# Side-chain requirements of a minibinder against human Mucin-6

Mucin-6 (MUC6) is a secreted, gel-forming mucin that contributes to the protective mucus of the human stomach. The site considered here consists mainly of loops, with a few strand residues and a short helical segment.

Target sequence: GHCSLEGGSFVTTFDARPYRFHGTCTYILLQSPQLPEDGALMAVYDKSGVSHSETSLVAVVYLSRQDKIVISQDEVVTNNGEAKWLPYKTRNITVFRQTSTHLQMATSFGLELVVQLRPIFQAYVTVGPQFRGQTRGLCGNFNGDTTDDFTTSMGIAEGTASLFVDSWRAGNCPAALERETDPCS

Starting minibinder, 112 residues: DIRELVKKLIEESNKLLEEAKKAGDISAVRLLFNAIMMLSEALKTGDPEKISEALLKLSWALIEVAEKRGDPEAVELLLEAQELLRKALEENNPELIKEAIKLIAEAAELLG

This is the structural model for those sequences.
């Protein structure tokens, strides 16, 4: 299954449902029983310094009981707040430079993350077939049905992206429900 | 009815989840999201064993919250609930599950 975080807050779910949102928060991108130690993949969005984009991805975080790996747009990789030289390896995770513009986080539990650092900070999430039907968060539920990909943290399938995205906030930030949808300009 | 008690506990746990978001406690948010997900999925099955396992997960998430806040009364309630859940799994006794849910809910109220 493939989930992408591209451009001006565009997301494509594991079931290939595209959507866009405008938010300045940390969001749960993916949780699953297949992630060890209560792991979660999170995406951090902030207002862009680019005048024509309202919000953009600024970091991706993998958090578990033992690790807090942050890959940020400043091209620094940290674990538990400490900057790490690449390639960086733990028991289950390897972070390495795939190309001059791309970093990769490979894992032993079927999660793979590729981060494009330039020209625009973007992320591509790949999960193995064992995750099918067992994911939650902004990347959807991976059940082959796009009609319920906007399932909130309360288990309610919504018809709009804004309510769905707001339910997956993981930080102290304003609710996206009151934000106007900004047409692409 | 275990189903109704679990539904109410999910609601209380979601309130604590929102509080953890407001506090910026992403570790508590991660743990609560995962526990609520497991409990919701277990509820769909109706399987007391899966419900008990999910309740154990929730109690661990709440213990972390309680320890961070320095609330030993909540910790004691949650540890007692875990003991009841382990006994419920050994004895296949749904009344122990109901008692454990009530203790977890009481702890959640103290933390709320």
């Amino acid at each position: 299954g493939h989930c992408s975080l591209e451009g001006g807050s565009f997301v494509t779910t594991f079931d290939a449902r595209p959507y866009r949102f405008h938010g300045t928060c940390t969001y749960i991108l993916l949780q699953s029983p297949q992630l060890p130690e209560d792991g979660a993949l999170m995406a951090v969005y902030d207002k862009s310094g680019v005048s024509h984009s309202e919000t953009s991805l600024v970091a991706v975080v993998y958090l578990s009981r033992q690790d807090k790996i942050v890959i940020s747009q400043d091209e620094v990789v940290t674990n538990n707040g400490e900057a790490k030289w690449l390639p960086y390896k733990t028991r289950n995770i390897t972070v390495f430079r795939q190309t001059s513009t791309h970093l990769q986080m490979a894992t032993s539990f079927g999660l793979e993350l590729v981060v494009q650092l330039r020209p625009i900070f973007q992320a591509y999430v790949t999960v193995g077939p064992q995750f099918r039907g067992q994911t939650r968060g902004l990347c959807g539920n991976f059940n082959g049905d796009t009609t319920d990909d906007f399932t909130t943290s309360m288990g309610i399938a919504e018809g709009t992206a804004s309510l769905f995205v707001d339910s997956w906030r993981a930080g102290n930030c304003p609710a996206a429900l009151e934000r106007e949808t900004d047409p692409c300009s | 009815d275990i189903r109704e008690l679990v539904k109410k506990l999910i609601e209380e746990s979601n309130k604590l989840l929102e509080e953890a978001k407001k506090a910026g406690d992403i570790s508590a948010v991660r743990l609560l999201f995962n526990a609520i997900m497991m409990l919701s999925e277990a509820l769909k099955t109706g399987d007391p064993e899966k419900i008990s396992e999910a309740l154990l997960k929730l109690s661990w998430a709440l213990i972390e919250v309680a320890e961070k806040r320095g609330d030993p009364e909540a910790v004691e309630l949650l540890l007692e609930a875990q003991e009841l859940l382990r006994k419920a799994l050994e004895e296949n006794n749904p009344e122990l599950i109901k008692e454990a849910i009530k203790l977890i809910a009481e702890a959640a109220e103290l933390l709320g």

The site offers nonpolar surface at I28, M42, L63, M154, W168 and A170, alongside the charged D38 and R136. The starting binder engages it chiefly through helix 2, with additional contacts from helices 1 and 3. Each candidate carries one binder mutation made on the running best and is compared with that design. All structures and outcomes are computed, and none has been confirmed by experiment.

## 1. F33T

F33T is predicted to be neutral. In helix 2 of the binder, F33 rests against target I28, S153 and W168. Threonine still reaches I28 and W168, loses S153 and forms a hydrogen bond with target Q31. The new polar interaction may compensate for the smaller nonpolar surface. The starting design remains the running best.

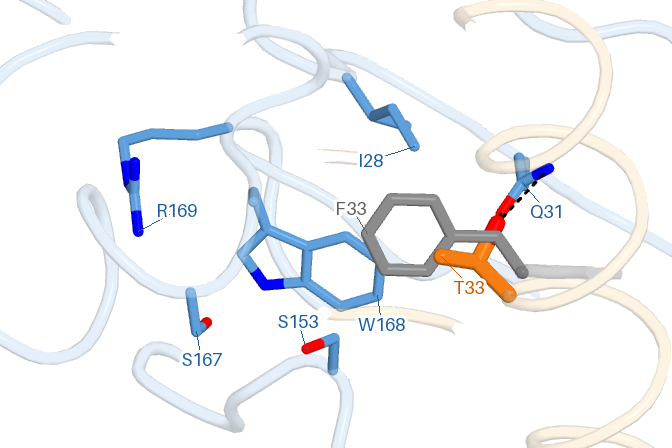
F33T beside target I28, Q31, S153 and W168, with the old side chain in gray, the new one in orange and target residues in blue. Each close-up shows one of several predicted models, with close polar atoms joined by dashes; a bond that most other predictions lack is treated as absent in the text.

## 2. K22H

With K22H, the modelled interface is essentially unchanged in quality. Binder K22, in helix 1, hydrogen-bonds to the target loop residue N172 through its backbone. Histidine also bonds to N172 and lies against it. Because the original interaction uses the main chain, it plausibly depends little on the side chain. The mutation is not retained.

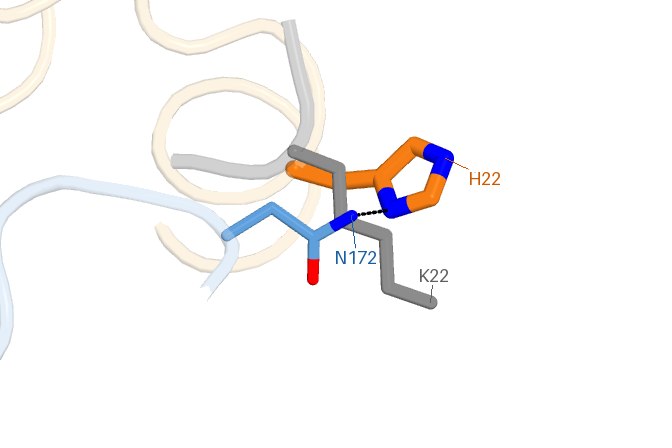
K22H and target N172.

## 3. N14H

The N14H candidate outperforms the running best in silico. Asparagine at this helix 1 position contacts only target M154, whereas histidine touches both S153 and M154 and hydrogen-bonds to the S153 backbone. An imidazole ring combines a flat face with polar nitrogens, which probably suits a loop presenting both a methionine and accessible main chain. Elsewhere, binder I26, N34 and M37 gain packing against target M42, D38 and P33, respectively. N14H is carried forward.

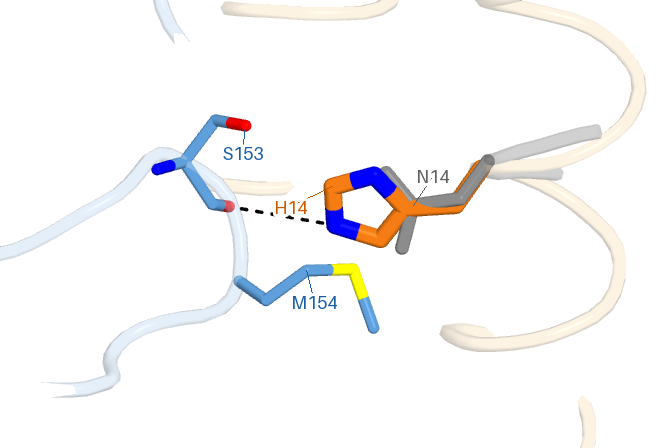
N14H with target S153 and M154.

## 4. K22N

K22N has no appreciable effect on predicted binding. The backbone hydrogen bond from binder position 22 to target N172 disappears, and asparagine only grazes R169 and N172. Binder E18 gains a salt bridge with target R169 and binder W60 meets target R65, while binder R30 and N34 lose some of their contacts with the target's E37–D38 loop. These shifts may cancel one another. The running best keeps K22.

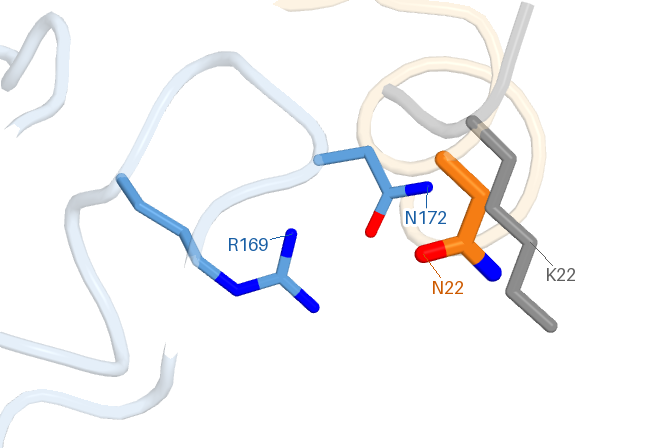
K22N near target R169 and N172.

## 5. I26S

I26S is predicted to be strongly deleterious. Binder I26, near the start of helix 2, sits against a hydrophobic patch formed by target M42, L63 and A170. With serine, the binder cannot be placed reliably on the target, so its new contacts cannot be interpreted. A likely explanation is that a small polar side chain fails to cover the patch and thereby removes an anchor. The candidate is discarded.

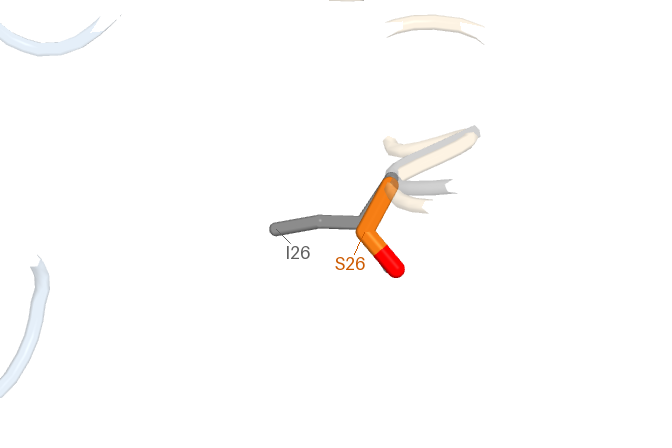
I26S, with the previous binder superimposed on the new pose.

## 6. I26M

The I26M candidate performs on a par with the running best in silico. Methionine preserves the contacts with target M42 and A170 but not that with L63. Farther along helix 2, binder M37, E41 and K44 gain interactions with target W168, R136 and G155, respectively, while binder K21 and R30 give up some of theirs. The contrast with serine suggests that nonpolar bulk is the basic requirement at position 26. I26M is not adopted.

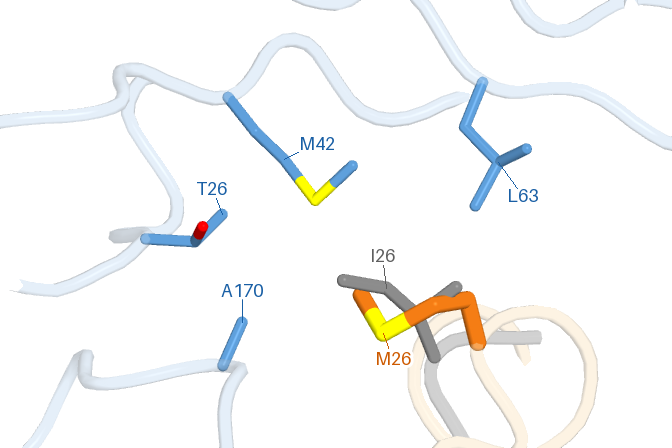
I26M among target T26, M42, L63 and A170.

## 7. I26L

I26L is predicted to boost binding. Like methionine, leucine contacts target M42 and A170 and loses L63. Some packing by binder N34 and M37 also disappears, so the contacts alone do not explain the gain. Leucine generally fits a helix better than the β-branched isoleucine and is less flexible than methionine, a combination that might distinguish it from both. The running best becomes N14H/I26L.

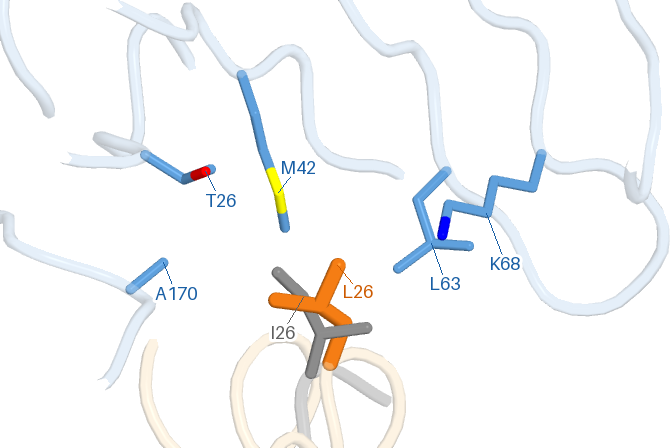
I26L with target T26, M42, L63, K68 and A170.

## 8. K44Y

On introducing K44Y, the modelled interface deteriorates. In this background, neither lysine nor tyrosine at this late helix 2 position keeps a consistent contact with the target. The differences lie elsewhere: binder L26 gains target L63, but binder K21 loses target A170, and binder R30 loses both its hydrogen bond to the target E37 backbone and its packing against D38. The penalty thus appears indirect, and its cause is unclear. K44 stays.

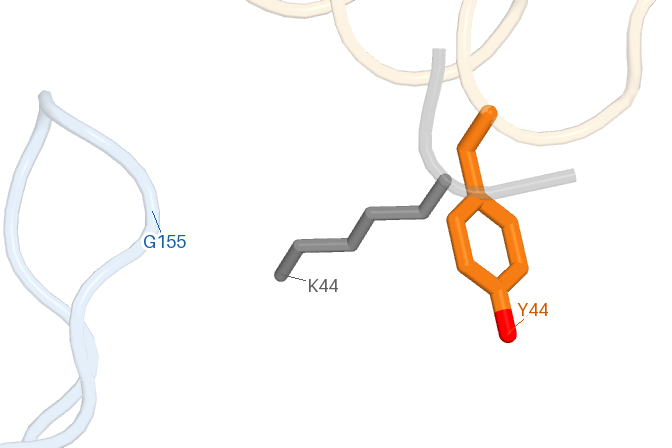
K44Y and target G155.

## 9. M37F

The M37F candidate is predicted to bind far better. Methionine, in the middle of helix 2, contacts only target R136 in the running best. Phenylalanine keeps that contact and extends to T151, S153 and W168. Its broad, rigid ring probably fills the space between these residues more fully, and both arginine and tryptophan are good partners for an aromatic group.

The surrounding interface also adjusts. Binder N34 gains a hydrogen bond to target R136, binder I10 meets target M154, and binder K44 settles against target G155. In exchange, binder H14 loses its packing with M154, and binder R30 its packing with target D38 and A40. The running best is now N14H/I26L/M37F.

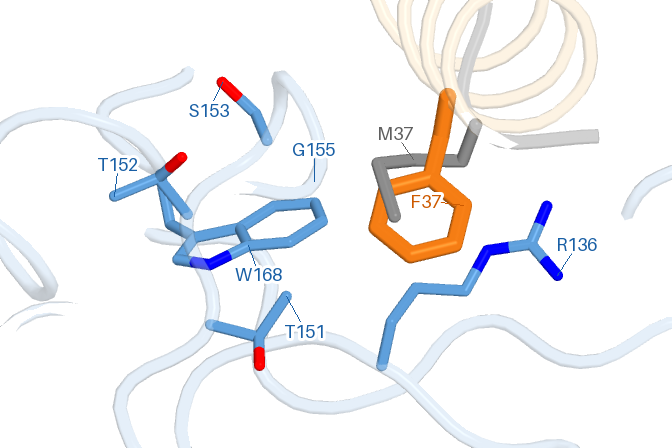
M37F among target R136, T151, S153 and W168.

## 10. S40P

S40P is predicted to diminish binding. Binder S40 lies against target M154, whereas proline makes no persistent contact with the target. Proline lacks the amide hydrogen needed for helical hydrogen bonding and may distort this part of helix 2. Consistent with that reading, binder F37 loses target T151 and binder K44 loses its hydrogen bond to the target G155 backbone, each about one turn from the mutation. Serine is kept.

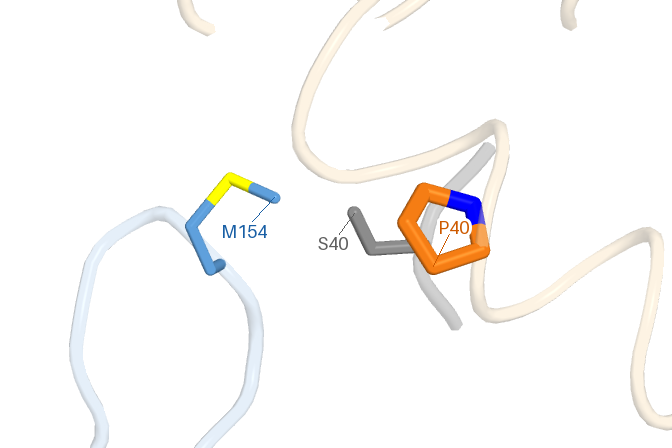
S40P and target M154.

## 11. S40F

For S40F, the predicted effect is neutral. Phenylalanine contacts target M154, as serine does, and finds no further partner despite its size. Binder I10 and K44 lose their packing against target M154 and G155. Meanwhile, target R65 forms a salt bridge with binder E64 but also comes close to the like-charged binder R30. Gains and losses seem to balance, and the running best is unchanged.

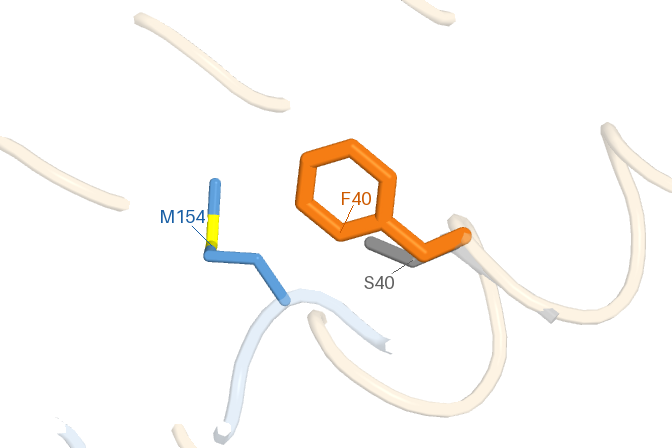
S40F beside target M154.

## 12. N34S

The N34S candidate is predicted to bind about as well as the running best. Binder N34, in helix 2, hydrogen-bonds to target D38 and R136. Serine bonds to both as well and adds packing against D38. The position appears to call for a compact polar group between these opposite charges, a role that either an amide or a hydroxyl can fill. N34 is retained.

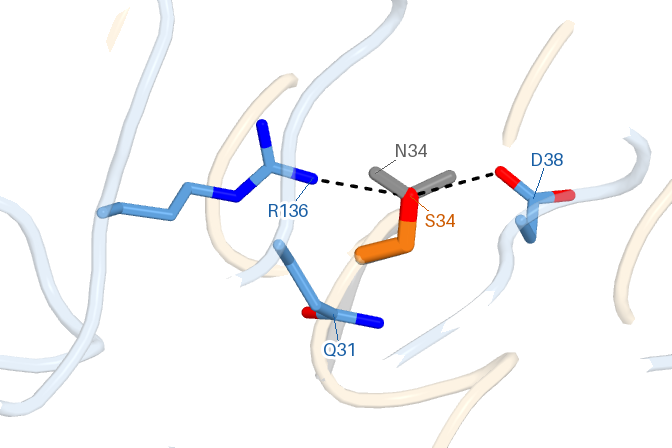
N34S with target Q31, D38 and R136.

## 13. S40I

S40I neither improves nor worsens the modelled interface appreciably. Isoleucine takes over the contact of serine with target M154. Binder K21 gains a main-chain hydrogen bond with target N172, while binder I10, F37 and K44 each lose packing along the target loop from T151 to G155. Taken with S40F, this suggests that position 40 accommodates hydrophobic bulk without profiting from it. The mutation is not carried forward.

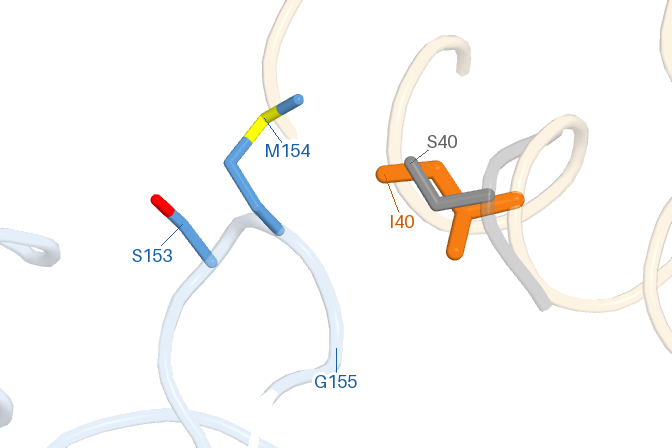
S40I near target S153, M154 and G155.

## 14. K57N

The K57N candidate underperforms in silico. Binder K57 reaches from helix 3 to form a salt bridge with target D38, which the shorter, uncharged asparagine scarcely reaches. Loss of this charge pair is the simplest explanation. Binder R30 also approaches the positively charged target R65, and binder F37 and K44 lose packing against target T151 and G155, which may add to the cost. The running best keeps K57.

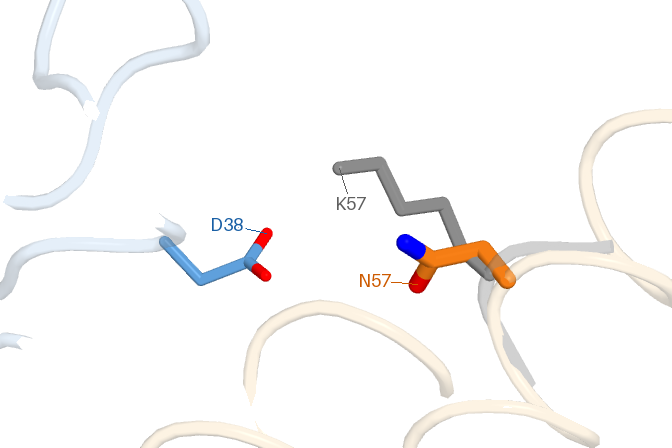
K57N and target D38.

## The best design and the preferences of the site

The best design of the series is N14H/I26L/M37F. It is predicted to bind far better than the starting design, and its interface is modelled with confidence.

Final sequence: DIRELVKKLIEESHKLLEEAKKAGDLSAVRLLFNAIFMLSEALKTGDPEKISEALLKLSWALIEVAEKRGDPEAVELLLEAQELLRKALEENNPELIKEAIKLIAEAAELLG

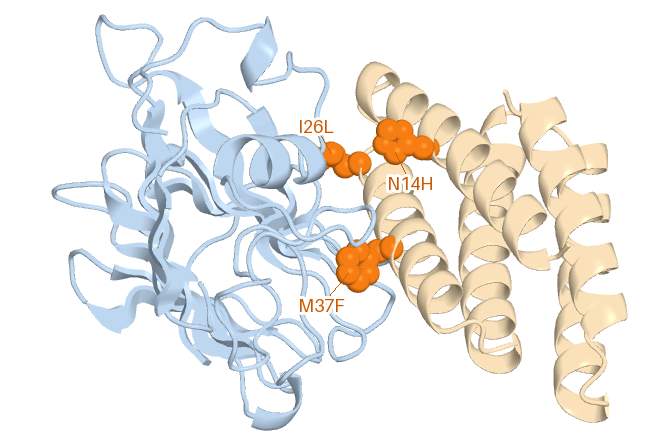
The final complex, with the target in pale blue, the binder in pale orange and the side chains of N14H/I26L/M37F as orange spheres.

The predictions favor a binder whose helix 2 presents nonpolar side chains at positions 26 and 37. Position 26 needs enough hydrophobic bulk to cover target M42 and A170, with leucine ranking above isoleucine and methionine. At position 37, phenylalanine against target R136, T151, S153 and W168 is much preferred to methionine. Between them, binder F33 contacts target I28 and W168, although threonine is tolerated there in the starting background.

Polar interactions centre on target D38. The modelled interface favors lysine at binder position 57 for the salt bridge and accepts either asparagine or serine at position 34 to link D38 with R136. Binder R30 bonds to the backbone of the same acidic loop, but it is never mutated and its importance is untested. In helix 1, histidine is favored over asparagine at position 14, though its contacts with target S153 and M154 are no longer prominent in the final complex.

Binder positions 22 and 40 are comparatively permissive, accepting histidine or asparagine and phenylalanine or isoleucine, respectively, without predicted gain. The predictions argue against a small polar residue at position 26, proline at position 40, tyrosine in place of K44, and removal of the positive charge at position 57.